Student: The target is a DUF4258 domain-containing protein from Actinomycetes. Its site puts hydrophobic strand residues among acidic ones, beside a basic helix. How can a nanobody suit all three?

Target sequence: MRIRVTRSARKYRIGNGHIIAALVSADAPIIDGDARTYVGVDDRGVALEIVVVPDDRRPGGWAVIHAMPTSYRIRSVGGEHREG

Starting nanobody: QVQLQESGGGLVQAGGSLRLSCAASGRTDSLKVMGWFRQAPGKEREFVAAIRLSSGSTYDADSVKGRFAISRDNAKNTVYLQMNSLKPEDTAVYYCAASDNKYFVDRPDFYDYWGQGTQVTVSS

Co-folded model of the target and the binder:
Amino acid sequence: MRIRVTRSARKYRIGNGHIIAALVSADAPIIDGDARTYVGVDDRGVALEIVVVPDDRRPGGWAVIHAMPTSYRIRSVGGEHREG
Amino acid sequence: QVQLQESGGGLVQAGGSLRLSCAASGRTDSLKVMGWFRQAPGKEREFVAAIRLSSGSTYDADSVKGRFAISRDNAKNTVYLQMNSLKPEDTAVYYCAASDNKYFVDRPDFYDYWGQGTQVTVSS
Repeated sequence: MRIRVTRSARKYRIGNGHIIAALVSADAPIIDGDARTYVGVDDRGVALEIVVVPDDRRPGGWAVIHAMPTSYRIRSVGGEHREG
Repeated sequence: QVQLQESGGGLVQAGGSLRLSCAASGRTDSLKVMGWFRQAPGKEREFVAAIRLSSGSTYDADSVKGRFAISRDNAKNTVYLQMNSLKPEDTAVYYCAASDNKYFVDRPDFYDYWGQGTQVTVSS
């Protein structure tokens, strides 16, 4: 399966290898429309939140639009996620 | 690169109104969403409102619903936040933000570009 890491996913400077490692270790994603949210532990032991969506450049592929350490999340957020 | 410039902040009495503007410049053709966040001293950055640039669909935080309205210009390079019935609790630095994707418009960690902020102070 082809995964492309977008510019948006790089804002927290998580390397592509760490993203792949966390995706391989992750449990089943939370699905919100066509977005899939994975939480997995990467090869360094860092828990990452990773969001993938269908790749608009490659049919059948996936684009990573978000990759962030879970420690960065705001704990009081209500947890609701909506496609706009 | 996209640059965002807020304007329209200032001091206003409770019950008053302000209109904030955010002009986007640079490589703006990929932008999908623009929005407003605010941060009061000692608090986390809070979602205020967002608009999808293609459809004009809007999203408002419950704390401002009915009082604030986000809108956009025809060229889709500028968004506005009309702020009515202002309360002292609305005092904050207001930040314009923009994103290349349409997902999770109420999460600041999904926004790619940020302005410097404009202060809004609501006096009693």

Tutor: Every structure and binding effect here is computed, with no experiment behind it. Numbering runs sequentially along each chain, without an antibody scheme.

Student: What about swapping tyrosine 103 to arginine, aspartate 112 to arginine and tyrosine 113 to phenylalanine, all in CDR3?

Tutor: That is predicted to impair binding greatly, and no reliable pose emerges. The original residues hydrogen-bond to target Asp34, Ser8 and Arg7, respectively. Arginine may suit neither Tyr103's hydrophobic surroundings nor Asp112's place beside target Lys11.

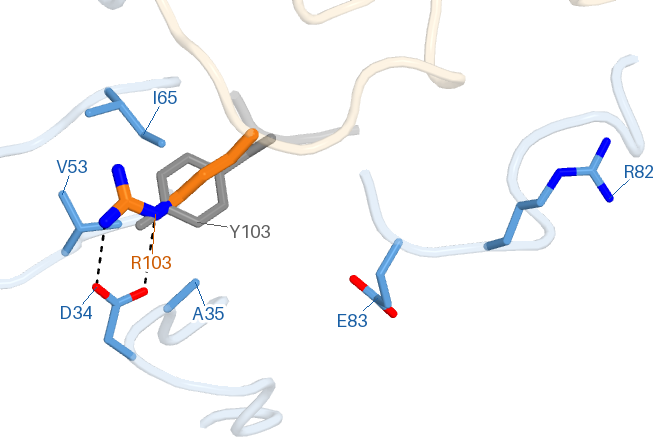
Tyrosine 103 to arginine near target Asp34, Val53 and Ile65, with the old side chain gray, the new orange and the target blue. Here and below, any dashes link polar atoms that lie close in one sampled model; the text counts only contacts that most of the models share.

Student: And lysine 32 to glycine in CDR1, with aspartate 109 to serine and aspartate 112 to leucine in CDR3?

Tutor: Predicted binding is essentially unchanged, so the start remains the running best. Ser109 removes a charge near target Glu49 and meets target Tyr12, while Leu112 trades a salt bridge with target Lys11 for packing. The pose shifts, though position 32 has no lasting contact either way.

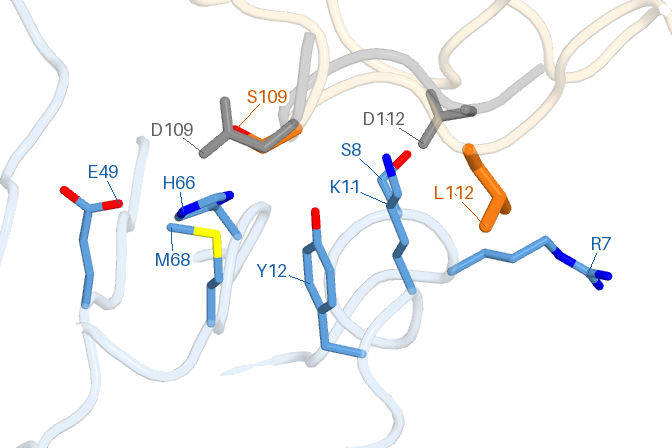
Aspartate 109 to serine and aspartate 112 to leucine, near target Lys11, Tyr12 and Glu49.

Student: What of lysine 102 to asparagine, phenylalanine 104 to alanine and aspartate 109 to glutamate, in CDR3?

Tutor: These swaps are predicted to impair binding severely, leaving the pose uncertain. Alanine probably cannot replace Phe104 against target Val51 and His81, and glutamate keeps the charge near Glu49. Lys102's bond to target Gly84 uses only backbone.

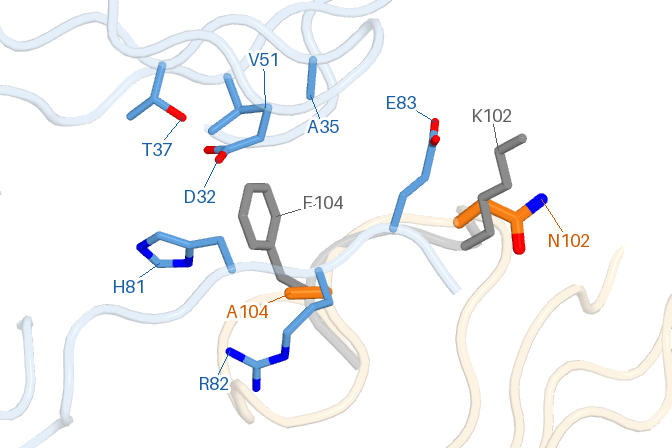
Phenylalanine 104 to alanine and lysine 102 to asparagine, overlaid on the earlier pose near target Val51 and His81.

Student: Suppose we take just aspartate 109 to serine and aspartate 112 to leucine?

Tutor: The pair is predicted to improve binding and becomes the running best. Ser109 again meets target Tyr12, plausibly easing repulsion from Glu49, and Leu112 lies against target Arg7 and Lys11. The binder's Pro108 and Tyr111 backbones gain hydrogen bonds to Lys11. Gly32 apparently cancels this benefit in the earlier candidate.

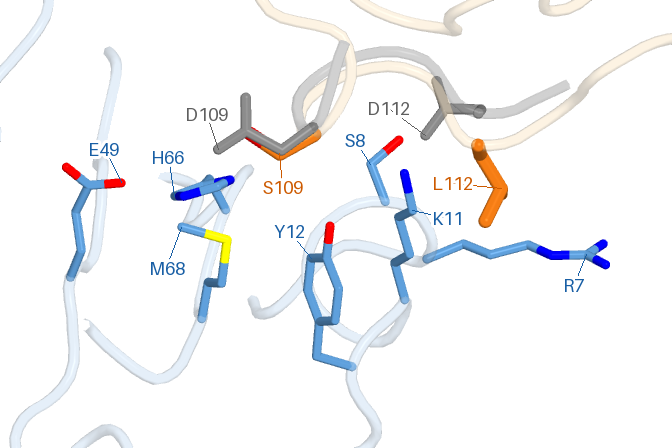
Aspartate 109 to serine and aspartate 112 to leucine, near target Arg7, Lys11 and Tyr12.

Student: From there, what about tyrosine 103 to threonine and arginine 107 to methionine, in CDR3?

Tutor: They are predicted to impair binding sharply, with no dependable pose. Threonine is probably too short to span target Asp34, Ala35, Val53 and Ile65, and methionine cannot keep Arg107's salt bridge with target Glu49.

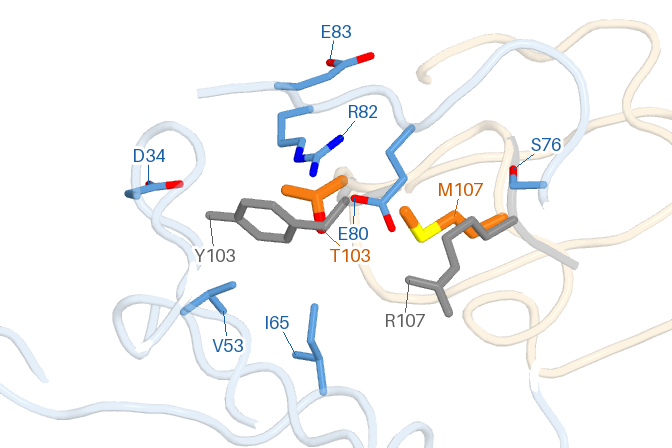
Tyrosine 103 to threonine and arginine 107 to methionine, overlaid on the earlier pose near target Asp34 and Glu80.

Student: And arginine 52 to asparagine in CDR2, with phenylalanine 110 to methionine in CDR3?

Tutor: This is predicted to impair binding. Position 52 loses a salt bridge with target Glu83. Met110 keeps target Val51 and His66 but misses Ile65, so a ring may cover this patch better.

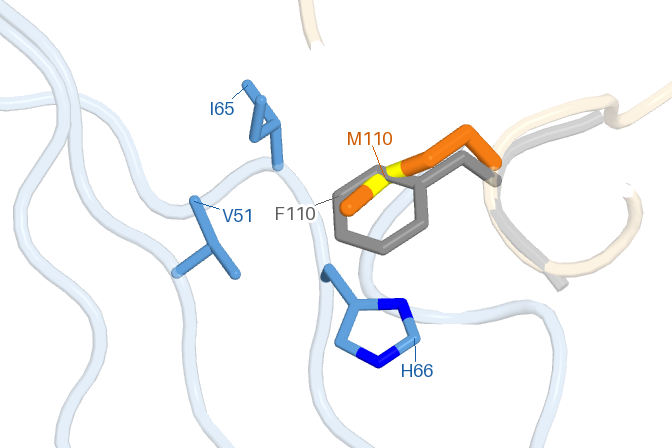
Phenylalanine 110 to methionine, near target Val51, Ile65 and His66.

Student: What if arginine 52 to asparagine accompanies CDR3's asparagine 101 to leucine and phenylalanine 104 to asparagine?

Tutor: A large impairment is predicted, and the binder's placement is unclear. In the running best, Asn101 touches target Ile65, and Phe104 rests on target Ala35, Val51 and Arg82. A small polar amide may replace that ring poorly.

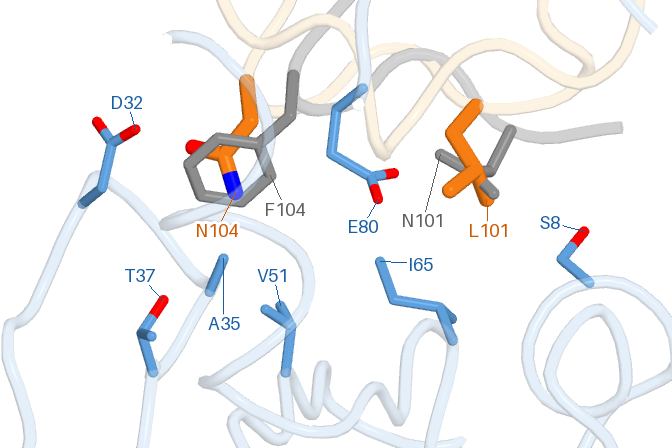
Phenylalanine 104 to asparagine and asparagine 101 to leucine, near target Ala35, Val51 and Ile65.

Student: How about arginine 52 to serine and leucine 112 to phenylalanine?

Tutor: Together they are predicted to impair binding heavily. A rigid ring may not fit where leucine meets target Arg7 and Lys11, but there is no trustworthy pose to show it, and serine also gives up the Glu83 bridge.

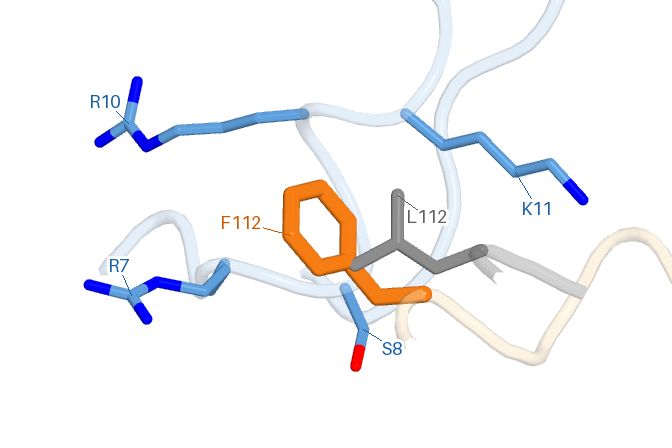
Leucine 112 to phenylalanine, near target Arg7 and Lys11.

Student: And arginine 52 to lysine with tyrosine 103 to arginine?

Tutor: Predicted binding is greatly impaired, with the pose unresolved. Lysine conserves the charge, so suspicion falls on losing Tyr103, whose ring suits target Val53 and Ile65 while it hydrogen-bonds to Asp34.

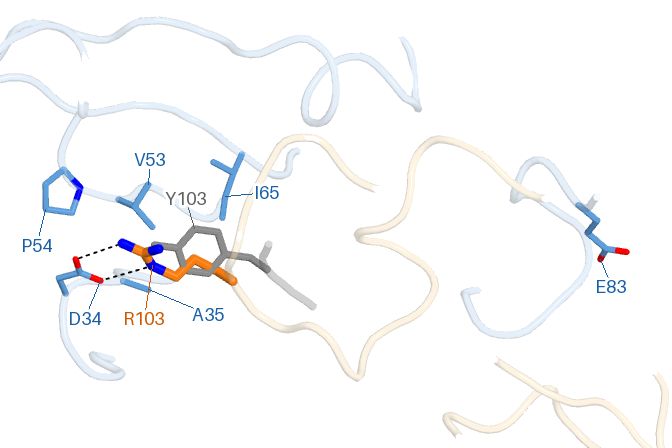
Tyrosine 103 to arginine, near target Asp34, Val53 and Ile65.

Student: What about arginine 52 to glutamate, with aspartate 100 to glutamate in CDR3?

Tutor: These are predicted to improve binding greatly, giving a new running best. The pose shifts, and position 100 exchanges a hydrogen bond to target Ser8 for packing and a salt bridge with Arg7, perhaps through its longer reach. Glu52 has no stable contact, so the Glu83 bridge looks dispensable. Neither swap can take sole credit.

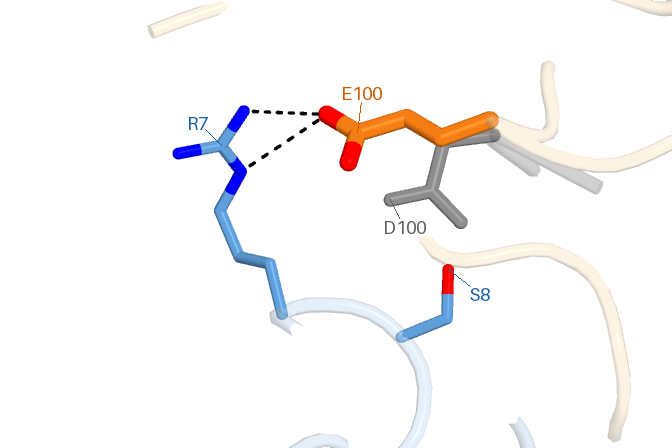
Aspartate 100 to glutamate, near target Arg7 and Ser8.

Student: On that background, phenylalanine 104 to isoleucine and arginine 107 to threonine?

Tutor: The prediction is severely impaired binding, without a credible pose. Threonine forfeits the salt bridge to target Glu49, and branched isoleucine may not copy the ring's fit, now against target Asp32 and Ala35.

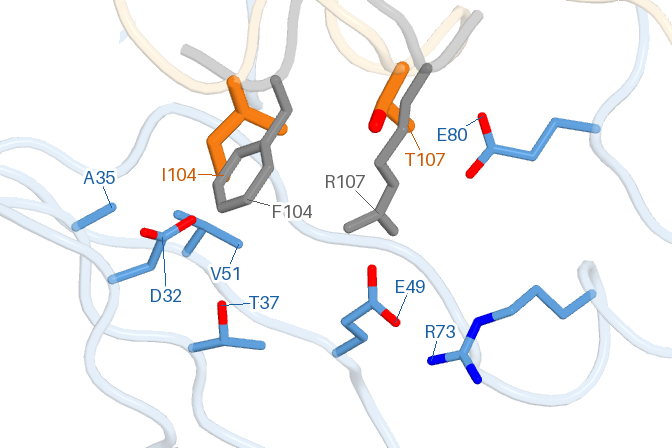
Phenylalanine 104 to isoleucine and arginine 107 to threonine, near target Asp32, Ala35 and Glu49.

Student: And asparagine 101 to valine, proline 108 to arginine and serine 109 to glycine, within CDR3?

Tutor: They are predicted to impair binding strongly. Val101 still touches target Ile65, and Arg108 keeps the backbone bond to target Lys11, but Gly109 only grazes Tyr12. Removing proline while adding glycine may loosen the loop.

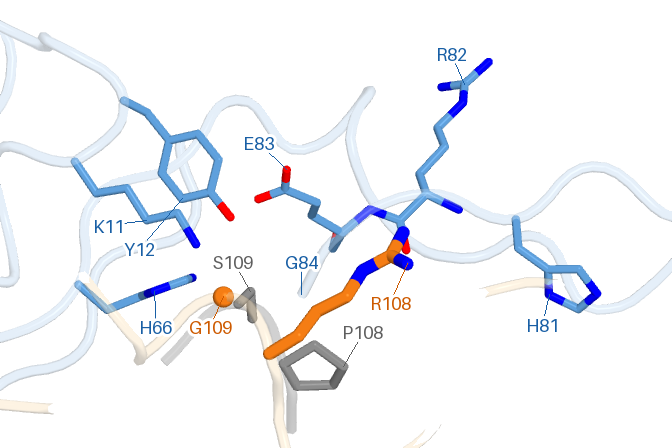
Serine 109 to glycine and proline 108 to arginine, near target Lys11, Tyr12 and Glu83.

Student: What of serine 30 to isoleucine in CDR1, with tyrosine 113 to leucine?

Tutor: That is predicted to impair binding greatly. Both original residues merely brush target Arg7, as does Ile30, while Leu113 loses touch. Salt bridges vanish elsewhere, from binder Lys32 to target Asp56 and binder Arg107 to target Glu49. The local contacts do not explain why.

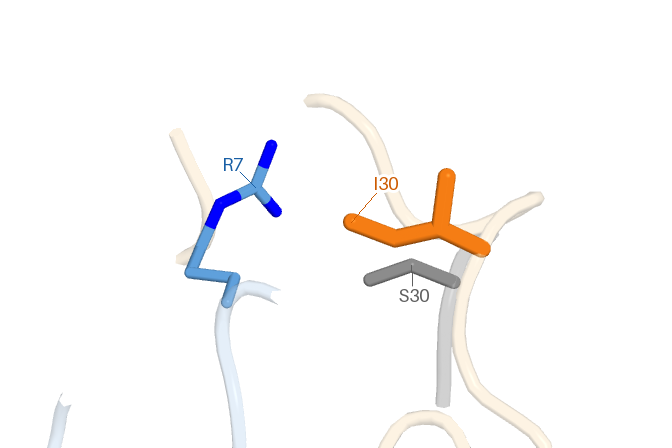
Serine 30 to isoleucine, near target Arg7.

Student: And phenylalanine 110 to glutamine with tyrosine 113 to phenylalanine?

Tutor: Binding is predicted to be much impaired. Position 113 still skims target Arg7, but Gln110 largely abandons target Val51, Ile65 and His66, and the Glu49 bridge disappears. A polar amide probably suits this mostly hydrophobic patch badly.

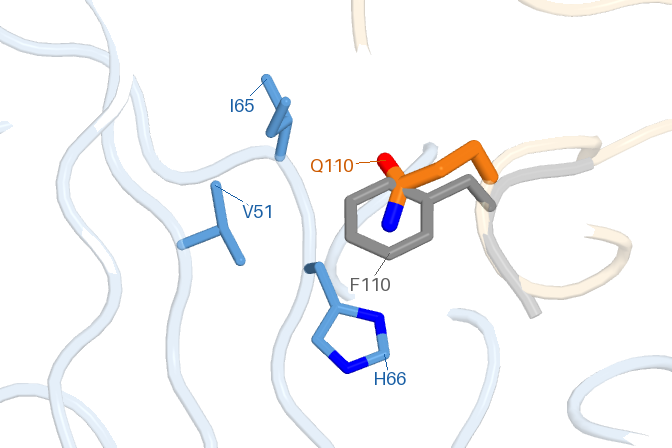
Phenylalanine 110 to glutamine, near target Val51, Ile65 and His66.

Student: How about serine 30 to glycine, arginine 107 to asparagine and CDR3's tyrosine 111 to lysine?

Tutor: This candidate is predicted to impair binding severely and cannot be placed reliably. Asparagine lacks the charge to pair with target Glu49, and Lys111 might repel target Lys11, which Tyr111's backbone engages. Ser30 has little contact to lose.

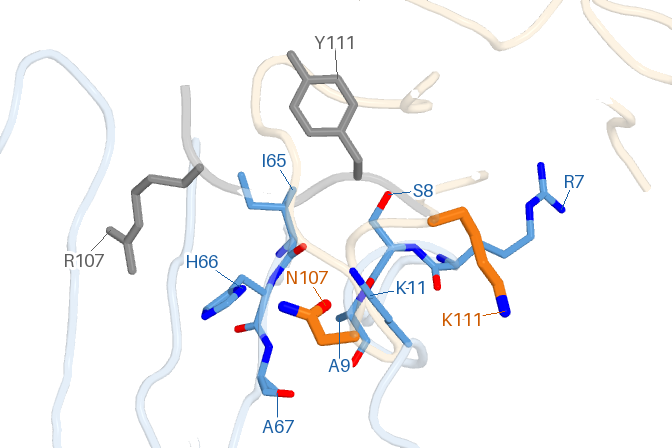
Arginine 107 to asparagine and tyrosine 111 to lysine, overlaid on the earlier pose near target Lys11 and His66.

Student: And lysine 32 to glycine and valine 33 to alanine in CDR1, with aspartate 106 to glutamate in CDR3?

Tutor: These swaps are predicted to improve binding and are kept. Lys32's salt bridge to target Asp56 goes, and none of the new residues contacts the target consistently, so contacts leave the gain unexplained.

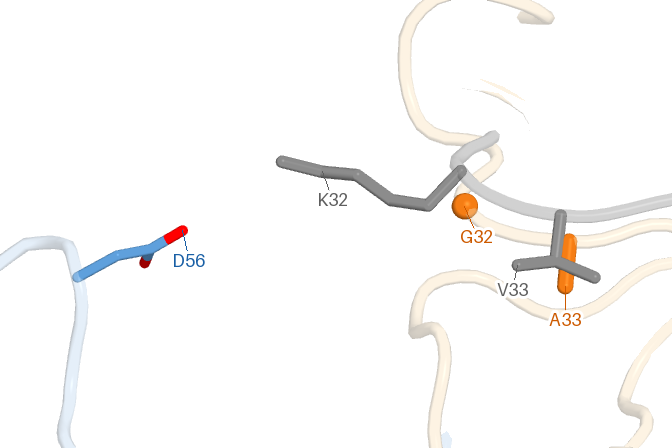
Lysine 32 to glycine and valine 33 to alanine, with target Asp56.

Student: Which candidate is best overall?

Tutor: That one, predicted to bind far better than the start, with a confidently modelled interface. It carries Gly32, Ala33, Glu52, Glu100, Glu106, Ser109 and Leu112.

Final sequence: QVQLQESGGGLVQAGGSLRLSCAASGRTDSLGAMGWFRQAPGKEREFVAAIELSSGSTYDADSVKGRFAISRDNAKNTVYLQMNSLKPEDTAVYYCAASENKYFVERPSFYLYWGQGTQVTVSS

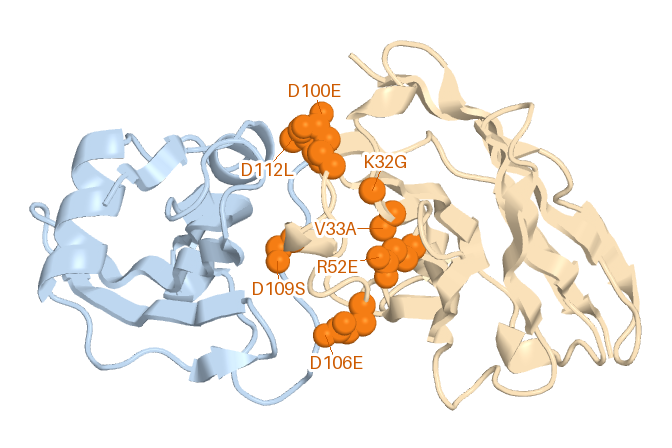
The final complex, with the target pale blue, the binder pale orange and side chains differing from the start as orange spheres.

Student: So what does this target want from a binder?

Tutor: The predictions favor an interface carried by CDR3, although grouped swaps blur individual contributions. On the strands they favor aromatics: Tyr103 on target Ala35, Val53 and Ile65, with a hydrogen bond to Asp34; Phe104 on target Asp32, Ala35 and Val51; and Phe110 on target Val51, Ile65 and His66.

Near target Glu49 and Glu80, they favor positive Arg107 and small, neutral Ser109. At the basic helix, they favor Glu100 pairing with target Arg7, aliphatic Leu112 against Arg7 and Lys11, and the binder's Pro108 and Tyr111 backbones bonding to Lys11.

They disfavor candidates that replace those three aromatics, remove the charge at 107, put arginine or a ring at 112, or risk loosening the loop at 108 and 109.